Mutating a minibinder against a glycosyltransferase 2-like protein

The target was a glycosyltransferase 2-like domain-containing protein from Cyanophyceae.

Target sequence: MVDWRTKTPVAILIYKRPSTTEKVFEAIRQAKPSKLLVVANAPRPDKPGEAEQCAAARAIIEQVDWDCEVLKNYADQHLNCKDRIASGLNWIFENAERAIVFEDDCVPHPTFFSSVMRCLSATRMMNE

Starting binder sequence: QKKPAVIPLPERPFILALEKLKDGGRKIIDFSKKVPIEYTSFMKDGKPFVTIREGDKVIGEELIEENENFIILN

Predicted complex (target, then binder):
Amino acid sequence: MVDWRTKTPVAILIYKRPSTTEKVFEAIRQAKPSKLLVVANAPRPDKPGEAEQCAAARAIIEQVDWDCEVLKNYADQHLNCKDRIASGLNWIFENAERAIVFEDDCVPHPTFFSSVMRCLSATRMMNE
Amino acid sequence: QKKPAVIPLPERPFILALEKLKDGGRKIIDFSKKVPIEYTSFMKDGKPFVTIREGDKVIGEELIEENENFIILN
Repeated sequence: MVDWRTKTPVAILIYKRPSTTEKVFEAIRQAKPSKLLVVANAPRPDKPGEAEQCAAARAIIEQVDWDCEVLKNYADQHLNCKDRIASGLNWIFENAERAIVFEDDCVPHPTFFSSVMRCLSATRMMNE
Repeated sequence: QKKPAVIPLPERPFILALEKLKDGGRKIIDFSKKVPIEYTSFMKDGKPFVTIREGDKVIGEELIEENENFIILN
């Protein structure tokens, strides 16, 4: 028997905001997904401090301490917002049949995960 | 092999739900708004379309053109 929190893969888009990324990650930890997909942008080379912030955000992902398959799509070169989102979502579709995707600044309300499961597939007997 | 699944670029910050459909289409639900916006891609007569729902109301159905305003998800 698998509860709803472990059935749906979760994805997070991260960049250079380790403090808000940690808050979103803690919400994901409480859901304990069995699969986590991480899309990370790269630092702009001419922005002091940004490489360290990106590294700190990526380091948060290493704190997964539950049974979870972690897939990483970490950019080597900085992508503009449109390209990061488009390529990231395409990669997620290539690696999951379903996913809940968070940006690194969107801490979900506690009831969000159960609410979103009702909006996905029409199969209402998913827990049977 | 180029079956685009297209959404508009989401407003940031966002939370989305993604689902692959049996017919090869893609569903994206944008939870960033007060009422979720659902985008469902499909093929009709060999052409790609997207249905746009606000809540349970269809508010648009558009032919997907090559257009900078949409993310091509394939």

All structures were computer models, and every effect on binding was predicted from them rather than measured.

The first mutant of the binder carried Glu66Gly and Phe70Tyr, at two loop positions that made no steady contact with the target. After these mutations, the predicted affinity was about the same. Neither new residue engaged the target, which probably explains why, and the starting design was kept.

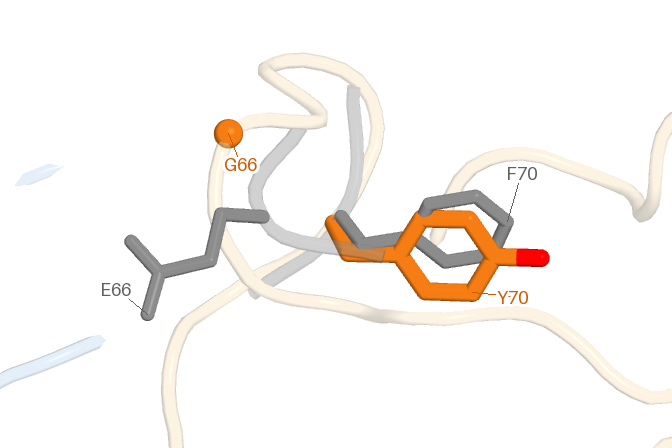
Phe70Tyr and Glu66Gly, with old side chains in gray and new ones in orange; target residues, blue in close-ups, are too distant to appear here. The close-ups each come from a single predicted structure, whose polar contacts are dashed; only those that persist from model to model count as bonds in the text.

The next mutant combined Lys20Arg with Glu62Gln. Binder Lys20 lay against target Phe93 and Glu97, hydrogen-bonded to the backbone of both and formed a salt bridge with Glu97; binder Glu62 had no lasting contact. Predicted binding stayed roughly level, and neither mutation was retained. Arg20 preserved everything but the salt bridge and Gln62 added nothing, suggesting that this charge pair contributed little.

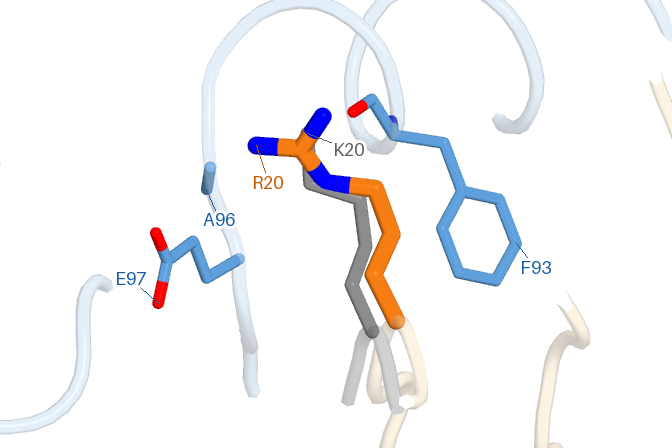
Lys20Arg beside target Phe93, Ala96 and Glu97.

Lys20Arg was then paired with Arg26Glu, replacing an arginine that also rested on target Phe93. The modelled complex appeared less stable than the starting one. Both new residues still touched Phe93, but binder Ile28 lost contact with it, and binder Leu18 with target Ile92. Arg20 also lost its hydrogen bond to the Phe93 backbone, although binder Glu19 gained a salt bridge to target Arg124. Since Lys20Arg had been tolerated before, the charge reversal at position 26 was the likelier cause.

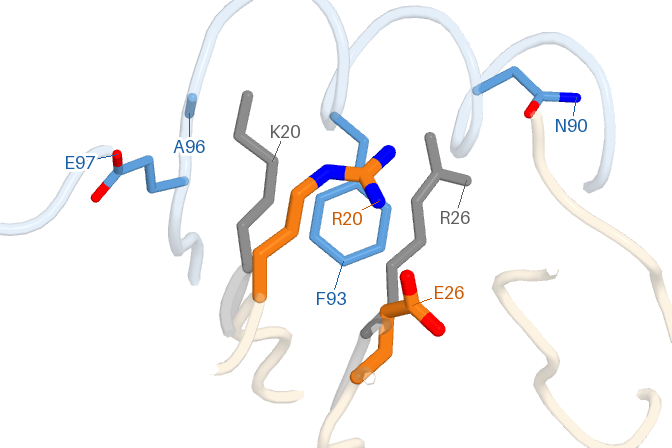
Lys20Arg and Arg26Glu with target Asn90, Phe93, Ala96 and Glu97.

Lys20Trp and Glu62Lys again replaced the lysine on target Phe93 and Glu97 and the glutamate that lacked a partner. The outcome was a predicted gain in binding, and this became the best design so far. Trp20 kept the lysine's packing and hydrogen bonds without the salt bridge, and binder Leu18 now reached target Leu89. A broad indole ring may cover Phe93 better than a flexible charged chain, though a longer-range effect of Lys62, which made no steady contact, could not be excluded.

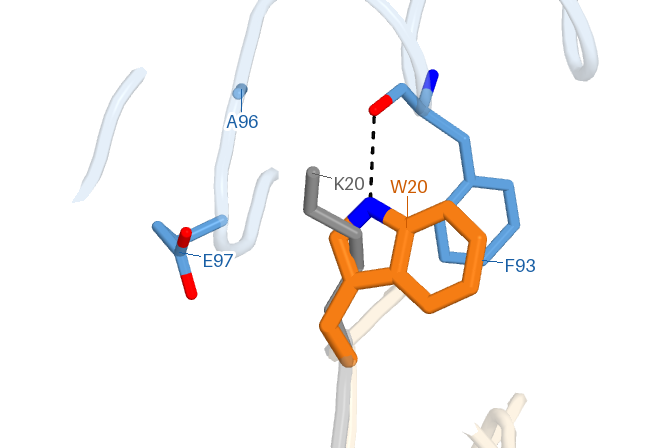
Lys20Trp beside target Phe93, Ala96 and Glu97.

On this background came Phe14Val and Leu16Val. Binder Phe14 touched target Leu13, Ile85 and Glu103 and hydrogen-bonded to Glu103, while binder Leu16 met target Leu89 and shared a backbone hydrogen bond with target Val101. The prediction flagged a steep fall in affinity, and the mutant could not be placed reliably on the target. Two short valines may have left the hydrophobic surface poorly filled.

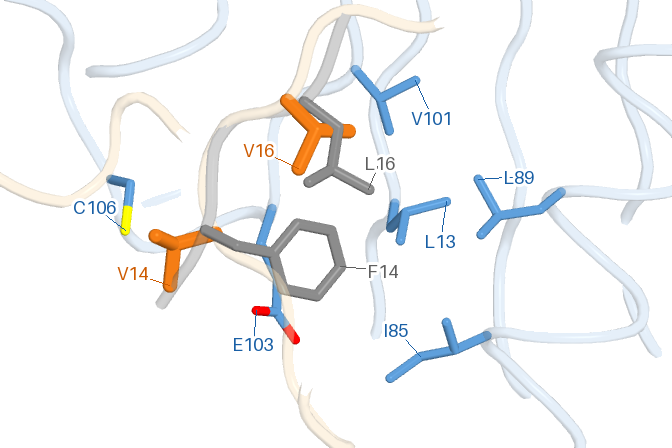
Phe14Val and Leu16Val among target Leu13, Ile85, Leu89, Val101 and Glu103.

Phe14Tyr added a hydroxyl to the same ring, and the accompanying Lys27His replaced a lysine that only grazed target Phe93 and Cys119. This mutant was predicted to bind far more weakly than the best design so far. Tyr14 kept the hydrogen bonds and its contacts with target Ile85 and Glu103, though not Leu13, while His27 met target Thr123. Burying a hydroxyl among nonpolar groups can be costly, but the histidine may have shared the blame.

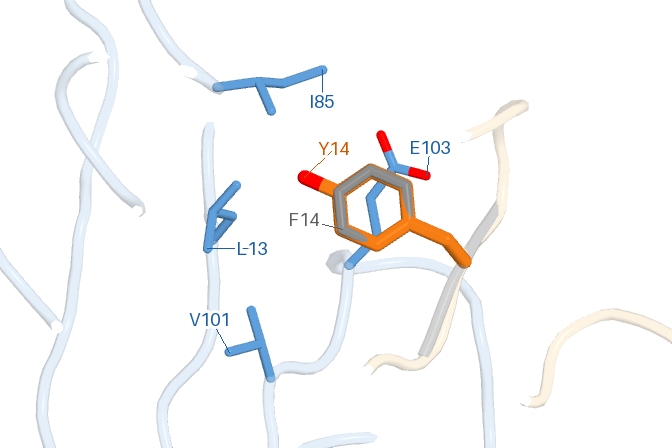
Phe14Tyr with target Leu13, Ile85, Val101 and Glu103.

Leu16Ile and Pro36Ala changed the leucine on target Leu89 and a proline that brushed target Cys119. Afterward, the computed affinity was much lower. Ile16 touched both Leu89 and Val101 of the target, and Ala36 had no steady partner. Elsewhere, binder Leu18 left target Ile92, while binder Trp20 lost its hydrogen bond to target Phe93 and binder Ile28 its packing there. Isoleucine branches next to the backbone and may have shifted the way the strand sat.

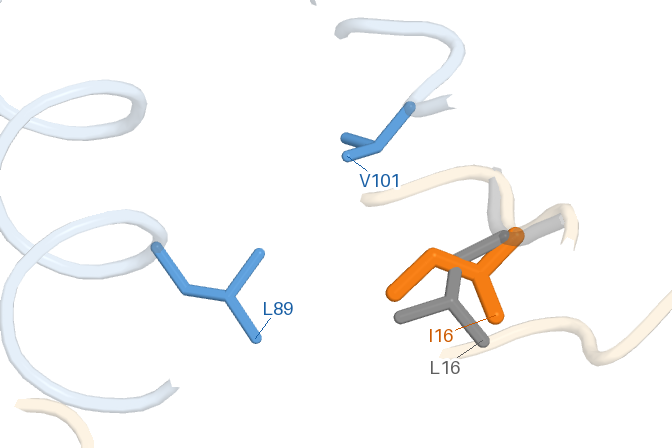
Leu16Ile beside target Leu89 and Val101.

Leu16Ala came with Leu73Ile. Both binder leucines touched target Leu89, and Leu73 also lay against target Asn90 and Phe93. With these mutations, predicted binding dropped sharply. Ile73 retained its partners, whereas Ala16 kept its backbone hydrogen bond but no longer reached Leu89. The missing bulk at position 16 seemed the likelier cause, even though binder Phe14 picked up a contact with target Val101.

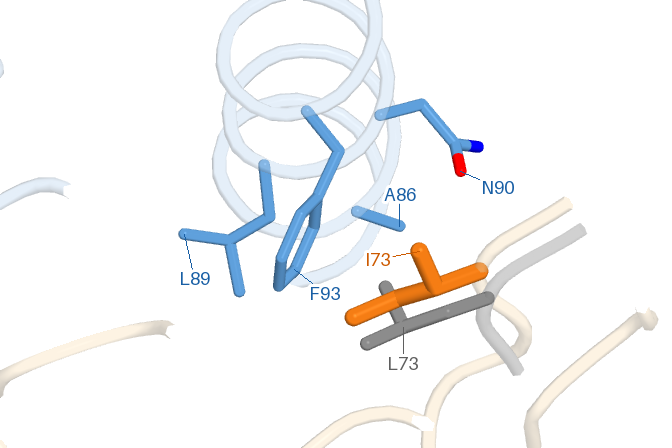
Leu73Ile with target Ala86, Leu89, Asn90 and Phe93.

Ile28Thr and Ile29Leu altered adjacent strand residues that rested on target Phe93 and Cys119, respectively. Carrying them, the complex was predicted to be far less stable than that of the best design so far. No dependable binding arrangement emerged, so contacts could not explain the loss. A small polar threonine would plausibly suit Phe93 less well than isoleucine did.

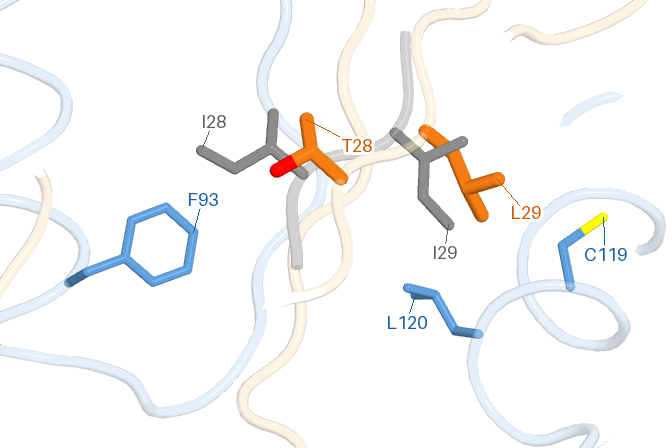
Ile29Leu and Ile28Thr near target Phe93, Cys119 and Leu120.

Pro8Val and Phe14Met replaced a loop proline without steady contacts and the ring that touched target Leu13, Ile85 and Glu103. The result was a gain in predicted binding, and both mutations were carried forward. Val8 found no partner. Met14 kept the hydrogen bonds and lay against Ile85 and Glu103, reaching Leu13 only in later models. The contacts showed no obvious advantage, but a long, flexible, nonpolar chain may fit this site more easily than a rigid ring.

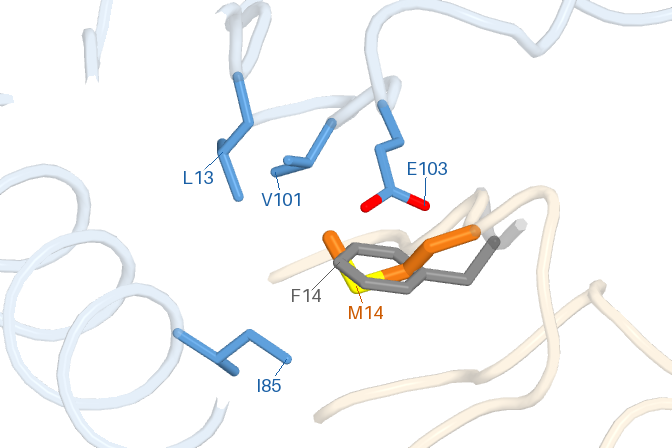
Phe14Met with target Leu13, Ile85, Val101 and Glu103.

Trp20His and Phe31Leu shrank two aromatic residues, the first lying on target Phe93 and Glu97 and the second on target Phe112, Val116 and Cys119. The calculation marked affinity as down by a wide margin. His20 kept the tryptophan's partners and added a hydrogen bond to the backbone of target Ala96, but Leu31 fell short of Cys119. Among other shifts, binder Leu73 left target Leu89. Reduced hydrophobic coverage at either mutated site could account for the loss.

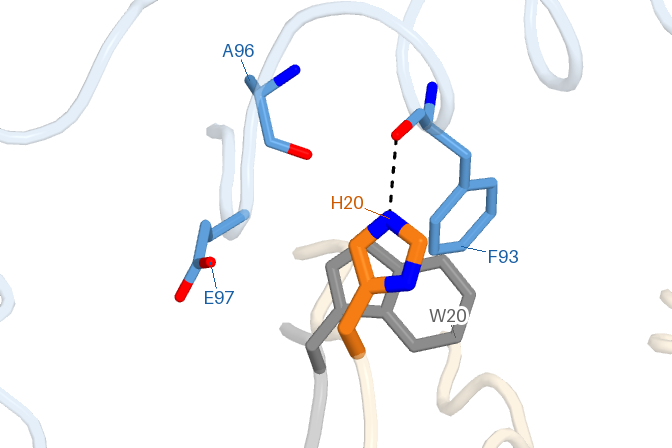
Trp20His beside target Phe93, Ala96 and Glu97.

Lys33Gly and Phe49Tyr changed a loop residue and a strand residue, neither in regular contact with the target. The mutant was predicted to bind more tightly than the best design so far, and replaced it. The contacts did not explain this: neither new residue engaged the target, and binder Asn74 lost a hydrogen bond to target Asn90. An effect on the binder's own fold was one possibility.

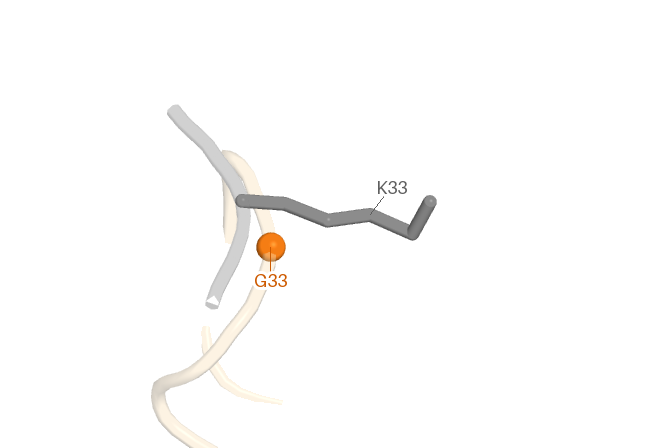
Lys33Gly, with no target residue near enough to be drawn.

Leu16Ser and Glu19Asp replaced the leucine on target Leu89 and a glutamate that by now formed a salt bridge with target Arg124. The expected affinity was then far lower, and the modelling gave no trustworthy placement of the binder. Serine probably offered Leu89 too little nonpolar surface, as alanine may have done, and the shorter aspartate may have reached Arg124 less easily.

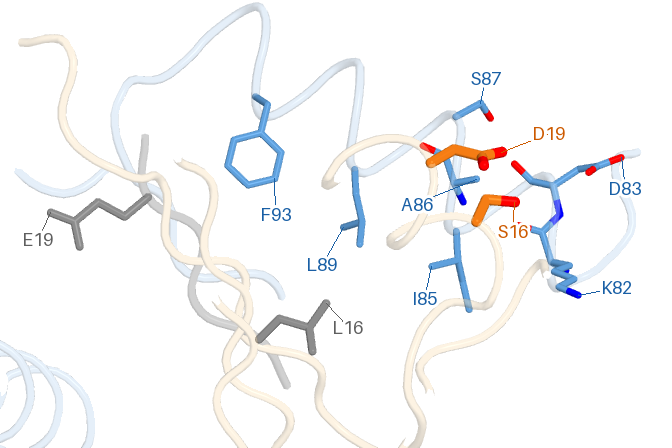
Leu16Ser and Glu19Asp laid onto the earlier design's pose, with target residues including Ile85, Ala86, Leu89 and Phe93.

Met14Lys and Ile28Met changed the methionine lying among target Leu13, Ile85 and Glu103 and the isoleucine on target Phe93. Given this pair, predicted binding fell steeply, and the bound position was again uncertain. Although lysine resembles methionine in shape, its charge was probably unwelcome beside Leu13 and Ile85, even with Glu103 nearby. The effect of Met28 could not be separated.

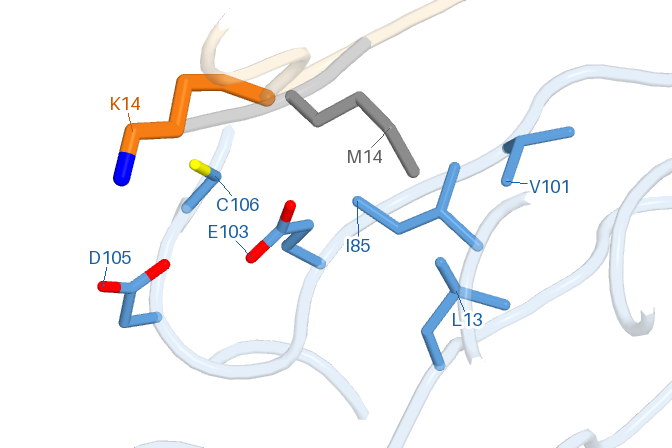
Met14Lys among target Leu13, Ile85, Val101, Glu103 and Asp105.

Pro13Arg was combined with Trp20His. The proline touched target Asp105 and Cys106, and the tryptophan target Phe93 and Glu97. The modelled complex appeared much less stable than that of the best design so far. Both new residues kept those partners, and Arg13 formed a salt bridge with Asp105, but binder Arg12 lost its own with target Glu103. Histidine at position 20 had now featured in two large predicted losses, making it suspect, although removing the proline may also have loosened the loop.

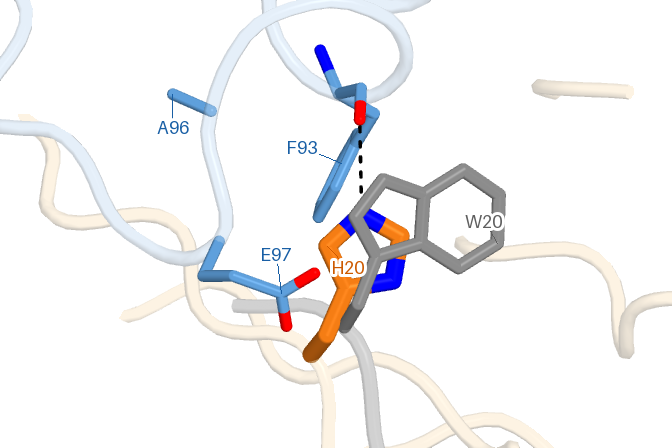
Trp20His with target Phe93, Ala96 and Glu97.

Leu18Gly and Ile72Tyr replaced a leucine nestled against target Ile92, Phe93 and Val101 and an isoleucine that scarcely reached target Ala86. The outcome was a large loss of predicted binding. Gly18 retained only a backbone hydrogen bond with target Ala99, Tyr72 had no steady partner, and contacts shifted elsewhere along the interface. Glycine probably left a hydrophobic gap and made the strand more flexible.

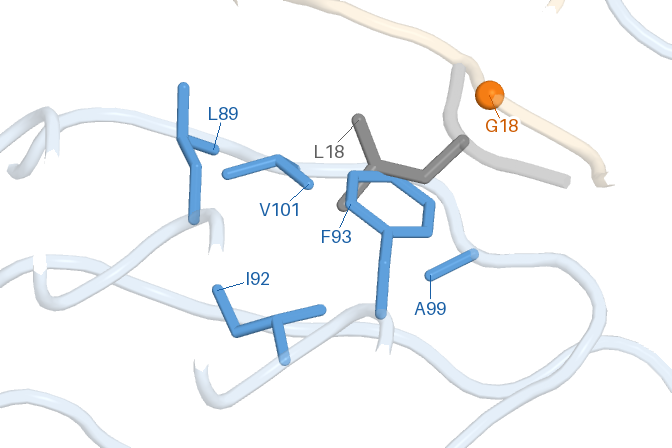
Leu18Gly among target Leu89, Ile92, Phe93, Ala99 and Val101.

The best design overall carried Pro8Val, Phe14Met, Lys20Trp, Lys33Gly, Phe49Tyr and Glu62Lys. It was predicted to bind far better than the starting design, and its interface was modelled with confidence.

Final binder sequence: QKKPAVIVLPERPMILALEWLKDGGRKIIDFSGKVPIEYTSFMKDGKPYVTIREGDKVIGEKLIEENENFIILN

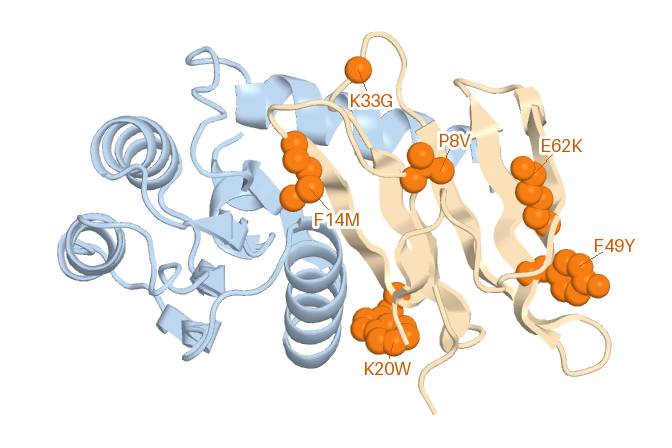
The whole final complex, with the target in pale blue, the binder in pale orange and the side chains that differ from the start as orange spheres.

Against this target, the predictions favored a binder whose residues 14, 16, 18 and 20 paired backbone to backbone with target Glu103, Val101, Ala99 and Glu97, while their side chains covered the adjoining hydrophobic surface. Because mutations came in pairs, the preference at each position remained an inference. Position 14 did best with a sizeable nonpolar residue, methionine or phenylalanine, against target Leu13 and Ile85. Leucine suited position 16, on target Leu89, and position 18, on target Ile92, Phe93 and Val101. Tryptophan suited position 20, on Phe93.

Around this core, the favored binder kept Arg26 and Ile28 on target Phe93, aromatic Phe31 on target Val116 and Cys119, and Pro13 and Ile15 on target Cys106. Its nonpolar Ile71 and Leu73 lay along the target helix bearing Ala86, and its Arg12 and Glu19 formed salt bridges, the first with target Glu103 and Asp105 and the second with target Arg124.

The predictions disfavored mutants that shortened the core side chains, put valine or isoleucine at position 16, introduced hydroxyls or charges at positions 14, 16 or 28, placed histidine at position 20, or reversed the charge at position 26. Well-fitted hydrophobic coverage appeared to count for more than an extra hydrogen bond or salt bridge.